The target is the molybdenum cofactor biosynthesis protein F N-terminal domain-containing protein from Gammaproteobacteria.

Target sequence: MNIQRILLLVLALFISNANAAESELNELVEKTRKLNGTTISYEYTSGKAYNVKFEEAGVSYRYLTGSKPALWWGPFPYQAFEVEDNVFMAAWFEQGYGDYVTLLVNLNNNLLYGSAILRGEDVHFHGAKINTISRSKHAE

Starting nanobody, numbered sequentially along the chain: EVQLVESGGGVVQPGGSLRLSCVASRIDFRARIMAWYRQTPGNQRDWLATILTNGYALYADSVKGRFTVSRDNAKNTVYLQMNSLRPEDTALYYCRDLDNNYWGQGTLVTVSS

Folding the sequences together gives this model.
């Protein structure tokens, strides 16, 4: 085996290792649909409580402590990352209302953190306890 | 079709107690979020309490500490225990499955001295 074949084999190993590292990063930043089929209820420390469902068509929610707790808003298209196993960062824009919502949902410890800009002017930033979780078998 | 039948209303003096019942049929009751409302003449129905599938309860400020909602999934029944009743609690009381748009007949509670 001559030195050119050794150098080509060494170079192939470096290229393979670089491709593997890039592939791992791409998987870590890949968007997920695994929240599809998930419905949660959660209560912020303010006492305001919500029921949120994630579906292929989007995210819908209802305000459980409001005057019309049966009324669903949505669906709004959403995007999400699974930032660790069963920990999701999900975000959506509520077209027509001018609201932008981000939730960090930790299904391992039943905690949720919400960030929202309402009508482009009111910033909301709150933590919540997840009270119920329902998931379908069709999580992606 | 969903059926919701409220009962247990009646006439009671201020400071008294009543327990309302709501029997649900033709739904998978253990999977439903249930709620209680009340209505006075000329007004819309007011939300009072919500009970989640696991029995965790949420209350309107006006009834917190006086009313307790509970559920019995084996009997498809949700309850509202009302204590320290006041004349302003006089109303027609309804239960609701939050996943449908049906209302029962309601049960009347009258609190008068």
């Amino acid at each position: 085996m001559n030195i050119q074949r050794i150098l080509l084999l060494v170079l192939a190993l470096f290229i393979s290792n670089a491709n593997a590292a890039e592939s791992e990063l791409n998987e870590l930043v890949e968007k997920t649909r695994k929240l599809n089929g998930t419905t949660i209820s959660y209560e912020y420390t303010s006492g305001k409580a919500y029921n949120v469902k994630f579906e292929e068509a989007g995210v819908s929610y209802r305000y459980l402590t409001g005057s019309k707790p049966a009324l669903w808003w949505g669906p709004f298209p959403y995007q999400a990352f699974e930032v660790e196993d069963n920990v999701f960062m999900a975000a959506w824009f509520e077209q027509g209302y001018g609201d932008y919502v981000t939730l960090l949902v930790n299904l391992n410890n039943n905690l949720l953190y919400g960030s929202a800009i309402l009508r482009g002017e009111d910033v909301h930033f709150h933590g919540a306890k997840i009270n119920t979780i329902s998931r379908s078998k069709h999580a992606e | 079709e969903v059926q919701l039948v409220e009962s247990g209303g009646g006439v009671v003096q201020p400071g008294g107690s009543l327990r309302l019942s709501c029997v649900a049929s033709r739904i998978d009751f253990r999977a439903r979020i249930m709620a209680w409302y009340r209505q006075t003449p000329g007004n819309q129905r007011d939300w009072l309490a919500t009970i989640l599938t696991n029995g965790y309860a949420l209350y309107a400020d006006s009834v917190k500490g006086r009313f307790t909602v509970s559920r019995d999934n084996a009997k498809n029944t949700v309850y509202l225990q009302m204590n320290s009743l006041r004349p302003e609690d006089t109303a027609l009381y309804y239960c609701r499955d939050l996943d449908n748009n049906y209302w029962g007949q309601g049960t009347l509670v009258t609190v008068s001295s």

Every structure and outcome here is a computed prediction, and none is a laboratory measurement.

## Asp99→Ser

Asp99, in the binder's CDR3, forms a salt bridge with the target's Arg62. After Asp99→Ser, how well is this binder predicted to bind?

Result: Probably far less well than before. The mutant cannot be placed on the target with confidence. Serine is uncharged, so the lost salt bridge is the likely cause. The starting design remains the baseline.

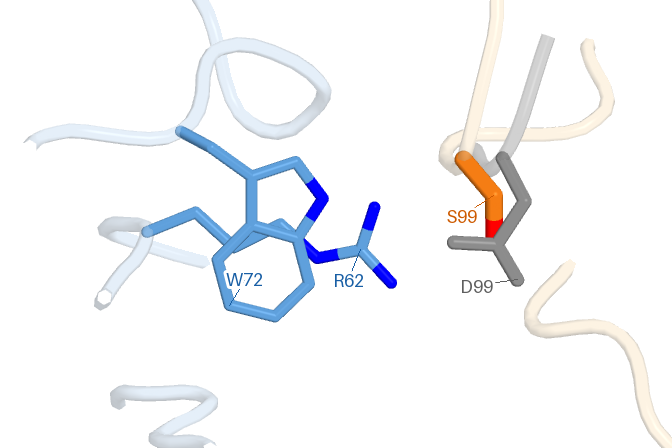
Asp99→Ser laid onto the baseline pose near target Arg62 and Trp72, with the old side chain gray, the new one orange and target residues blue. Only one of the repeated predictions is pictured each time, with dashes for its possible hydrogen bonds; the description keeps to bonds found in a majority of the models.

## Leu98→Ser

Next door, Leu98 rests against target Pro69 and Ala70, while its backbone hydrogen-bonds to target Arg62. Up, down or flat: predicted binding after Leu98→Ser?

Result: Sharply down. No reliable binding position emerges. Serine has the same backbone groups, but is probably too small and polar to cover this nonpolar patch. The baseline stays.

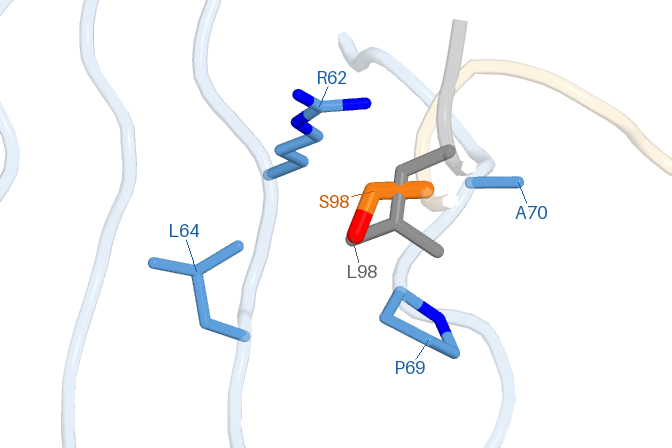
Leu98→Ser beside target Arg62, Leu64, Pro69 and Ala70.

## Leu58→Asp and Leu98→Ile

Leu58, in CDR2, lies against target Ala49, Leu64 and Thr65, and Leu98 covers target Pro69 and Ala70. Is Leu58→Asp with Leu98→Ile a predicted upgrade over the baseline for binding?

Result: No, it's a large downgrade, and both mutations are dropped. The placement becomes uncertain. Aspartate brings charge to a mostly nonpolar surface, and isoleucine branches closer to the backbone than leucine. Either could be responsible.

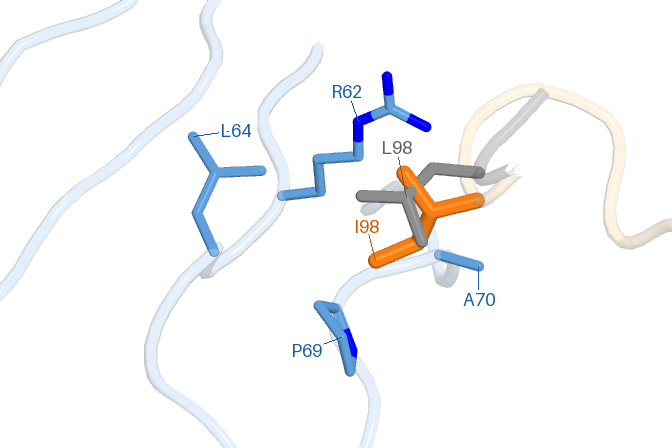
Leu98→Ile laid onto the baseline pose near target Arg62, Leu64, Pro69 and Ala70.

## Leu52→Ser

Leu52, in CDR2, sits against the target's strand residues Asn131 and Thr132. Is predicted binding enhanced by Leu52→Ser?

Result: No, greatly diminished. The mutant finds no dependable fit. Leucine may fill a space between the loop and the strand that serine leaves open. Leu52 stays.

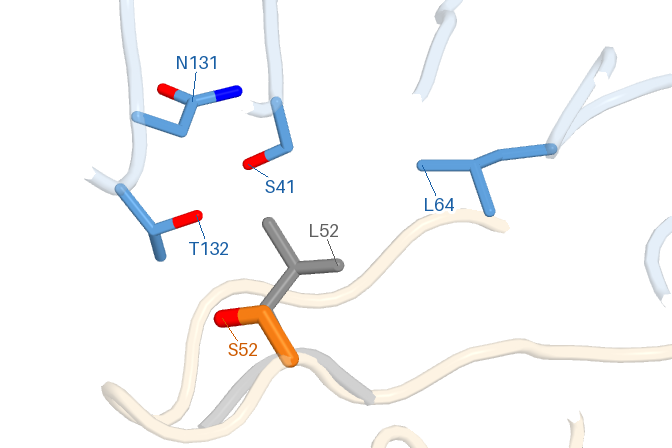
Leu52→Ser laid onto the baseline pose near target Ser41, Leu64, Asn131 and Thr132.

## Tyr56→Arg

Tyr56, in CDR2, hydrogen-bonds to target Glu43 and leans on target Asn131. Does Tyr56→Arg weaken the predicted interaction?

Result: No, the modelled interaction tightens. Arg56 gives up the Asn131 contact but forms a salt bridge with Glu43. Pairing opposite charges plausibly outweighs what the ring supplied. This mutant becomes the baseline.

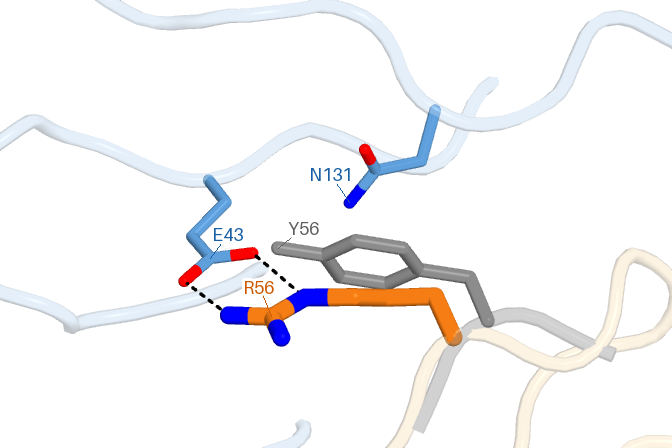
Tyr56→Arg beside target Glu43 and Asn131.

## Leu98→Phe

Back in CDR3, Leu98 touches target Pro69 and Ala70 and makes its backbone bond to target Arg62. After Leu98→Phe, how well is the binder expected to bind?

Result: Probably much less well. Its position on the target is unresolved. Phenylalanine is nonpolar, but bulkier and flatter than leucine. Together with the serine result, this suggests that the site needs a particular size and shape. Leu98 is kept.

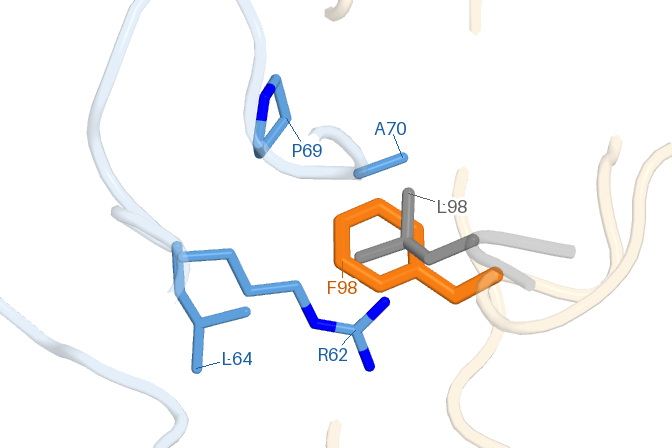
Leu98→Phe beside target Arg62, Leu64, Pro69 and Ala70.

## Thr53→Lys

Thr53, in CDR2, only grazes target Thr132. Up, down or flat: computed binding after Thr53→Lys?

Result: Far down. No credible arrangement of the complex appears. So faint a contact does not explain the loss, though a long, charged side chain might disturb the loop. The baseline is unchanged.

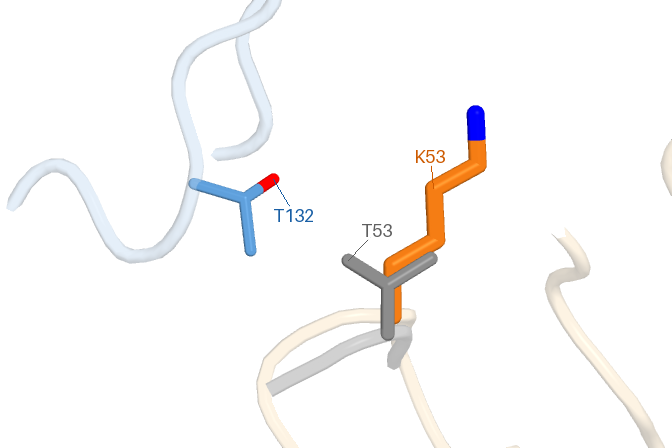
Thr53→Lys laid onto the baseline pose near target Thr132.

## Thr50→Glu

Thr50, also in CDR2, lightly brushes target Leu64 and Pro69. Is Thr50→Glu an upgrade for predicted binding?

Result: No, it's a steep downgrade. The mutant has no trustworthy placement. Glutamate is longer and charged, and these nonpolar neighbors probably offer nothing to repay its loss of surrounding water. The mutation is discarded.

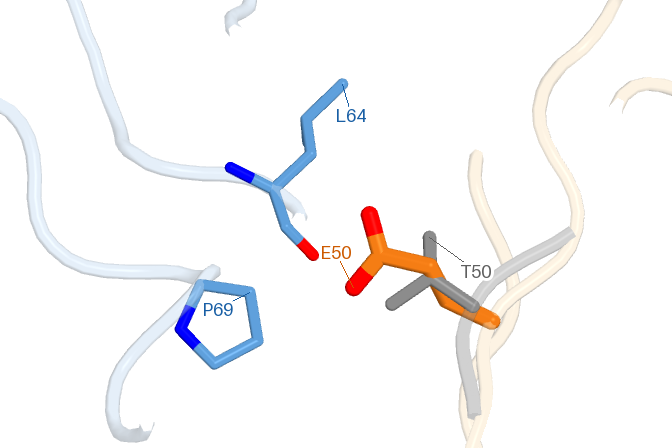
Thr50→Glu laid onto the baseline pose near target Leu64 and Pro69.

## Asp99→Tyr

Asp99 still pairs with target Arg62. Is modelled binding enhanced by Asp99→Tyr?

Result: No, heavily diminished. How the mutant would dock is unclear. An aromatic ring can stack against arginine, but tyrosine, like serine, lacks the negative charge that seems to matter here. Asp99 stays.

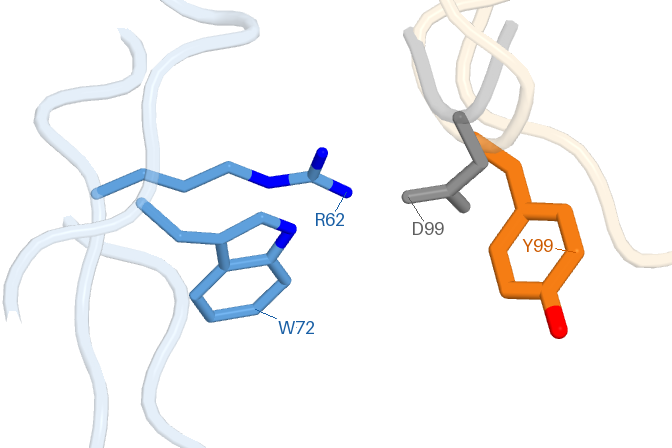
Asp99→Tyr laid onto the baseline pose near target Arg62 and Trp72.

## Arg30→Ser and Leu58→Tyr

Arg30, in CDR1, makes no lasting contact with the target, while Leu58 touches target Ala49, Leu64 and Thr65. Does Arg30→Ser with Leu58→Tyr weaken the predicted interaction?

Result: No, it is predicted to tighten. Tyr58 keeps leucine's contacts, also lies against target Glu43, and hydrogen-bonds to both Glu43 and target Asn131. Ser30 has no steady partner either. A ring with a polar tip seems suited to this mixed surface, but neither mutation is tested alone, so the credit cannot be assigned. Both enter the baseline.

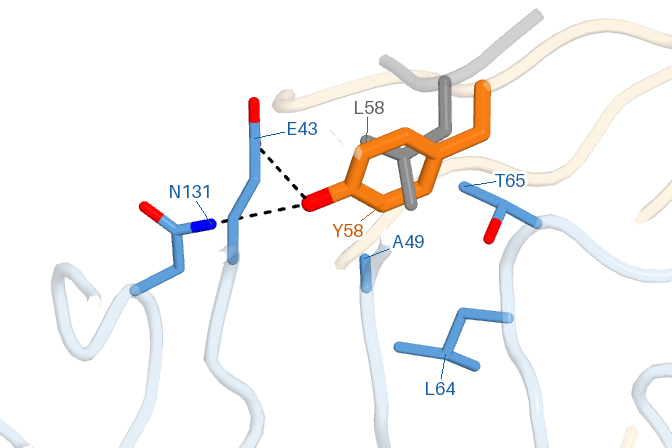
Leu58→Tyr beside target Glu43, Ala49, Leu64, Thr65 and Asn131.

## Thr50→Val

Thr50 remains in marginal contact with target Leu64 and Pro69. After Thr50→Val, how well is this binder predicted to bind?

Result: Probably better than before. Val50 settles against Pro69, although the binder's Tyr58 loses its contact with Leu64. Valine keeps threonine's shape while replacing a hydroxyl with a methyl group. Set beside the glutamate result, this suggests a preference for something compact and nonpolar. Val50 joins the baseline.

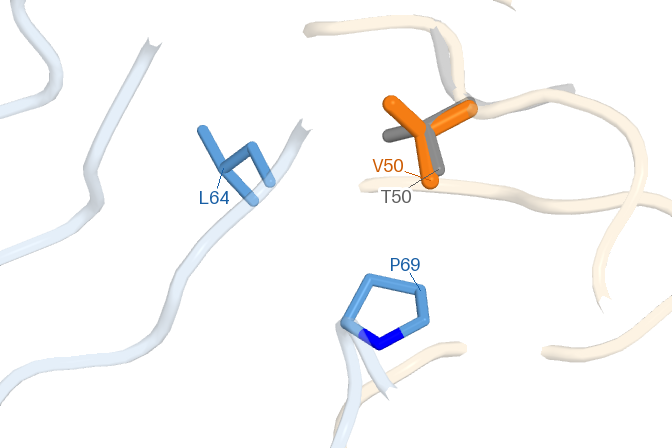
Thr50→Val beside target Leu64 and Pro69.

## Leu98→Met

In this baseline, Leu98 nestles against target Arg62, Pro69 and Ala70 and retains its backbone bond to Arg62. Up, down or flat: expected binding after Leu98→Met?

Result: Down. Met98 preserves all those contacts, but the binder's framework residue Trp47 no longer rests on target Thr65. The local contacts do not explain the decline, though flexible methionine may seat the binder less precisely. Leu98 remains.

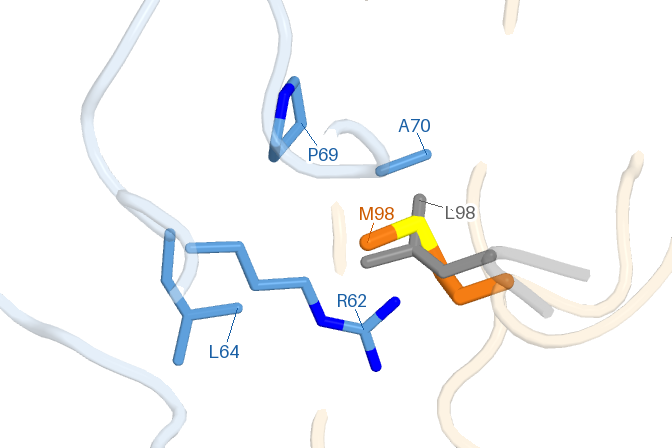
Leu98→Met beside target Arg62, Leu64, Pro69 and Ala70.

## Asp99→Gln

The salt bridge from Asp99 to target Arg62 persists in the baseline. Is Asp99→Gln a predicted upgrade for binding?

Result: No, it's a major downgrade. No convincing complex forms in the model. Glutamine can accept hydrogen bonds but is neutral, like serine and tyrosine, which again points to the charge. The baseline holds.

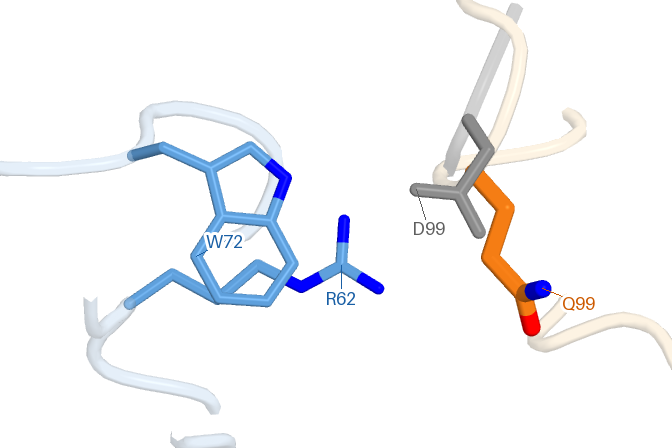
Asp99→Gln laid onto the baseline pose near target Arg62 and Trp72.

## Tyr58→Pro

Tyr58 hydrogen-bonds to target Glu43 and Asn131 and lies across target Glu43, Ala49 and Thr65. Is computed binding enhanced by Tyr58→Pro?

Result: No, severely diminished. The docking is left in doubt. Proline lacks the reach of tyrosine or leucine, and its rigid ring may distort the binder's backbone. Tyr58 is retained.

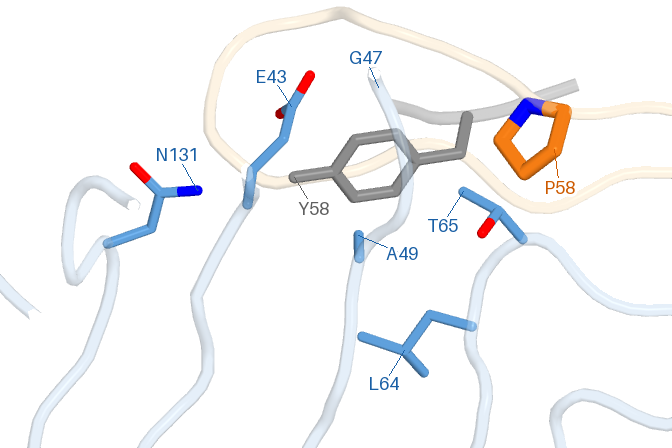
Tyr58→Pro beside target Glu43, Gly47, Ala49, Leu64, Thr65 and Asn131.

## Leu52→Arg and Tyr58→Phe

Leu52 now only skims target Ser41, Leu64, Asn131 and Thr132, while Tyr58 hydrogen-bonds to target Glu43 and Asn131. Does Leu52→Arg with Tyr58→Phe weaken the predicted interaction?

Result: Yes, it greatly weakens the modelled interaction, leaving no secure placement. Phenylalanine lacks tyrosine's hydrogen-bonding hydroxyl, and arginine adds length and charge where there may be little room. Their effects cannot be separated, and neither is carried forward.

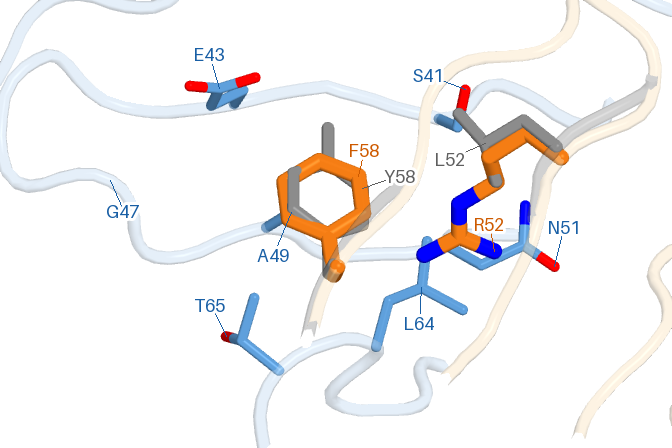
Tyr58→Phe and Leu52→Arg laid onto the baseline pose near target Ser41, Glu43, Gly47, Ala49, Asn51, Leu64 and Thr65.

## Leu52→Phe

Leu52 keeps its light contact with target Ser41, Leu64, Asn131 and Thr132. After Leu52→Phe, how well is the binder expected to bind?

Result: Probably far less well. The mutant cannot be positioned reliably. Such slight contacts do not account for this, but poor outcomes with both smaller and larger residues suggest a space that fits leucine closely. The baseline stays.

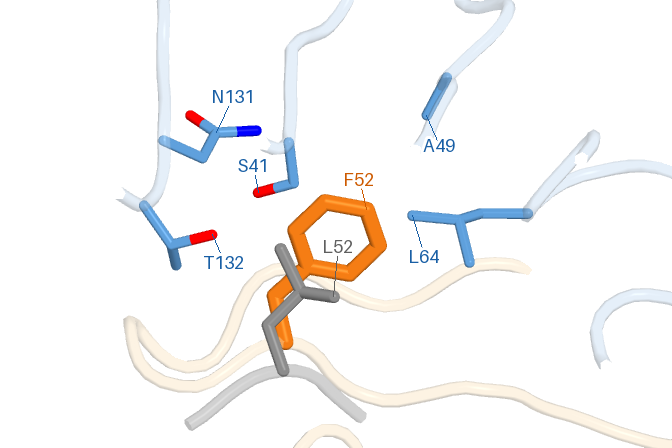
Leu52→Phe beside target Ser41, Ala49, Leu64, Asn131 and Thr132.

## What the target favors

The best design carries Arg30→Ser, Thr50→Val, Tyr56→Arg and Leu58→Tyr. It is predicted to bind far better than the starting nanobody, with moderate confidence in its interface.

Final sequence: EVQLVESGGGVVQPGGSLRLSCVASRIDFSARIMAWYRQTPGNQRDWLAVILTNGRAYYADSVKGRFTVSRDNAKNTVYLQMNSLRPEDTALYYCRDLDNNYWGQGTLVTVSS

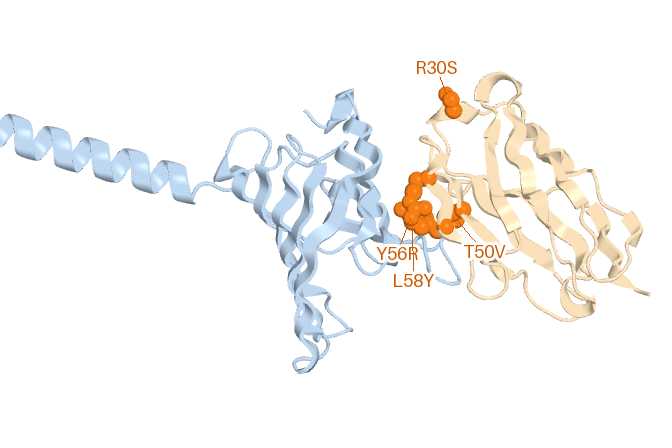
The final complex, with the target pale blue, the binder pale orange and the side chains that differ from the start as orange spheres.

The predictions favor complementary charges: binder Asp99 against target Arg62, and binder Arg56 against target Glu43. Around target Pro69 they favor well-fitted nonpolar side chains, with valine at binder position 50 and leucine at 98. Tyr58 offers a ring to target Ala49 and Thr65 and hydrogen bonds to Glu43 and Asn131, although its gain comes together with Ser30.

Binder Trp47 lies along the target loop at Thr65, Gly66, Ser67 and Pro69, and binder Asn54 hydrogen-bonds to the backbone of target Asn131 and touches Thr132. Neither is mutated, so their importance is inferred from contacts alone.

On the binder, the predictions argue against a neutral residue at 99, glutamate at 50, lysine at 53 and proline at 58. They also disfavor replacing Leu52 or Leu98, where even other nonpolar side chains fare worse.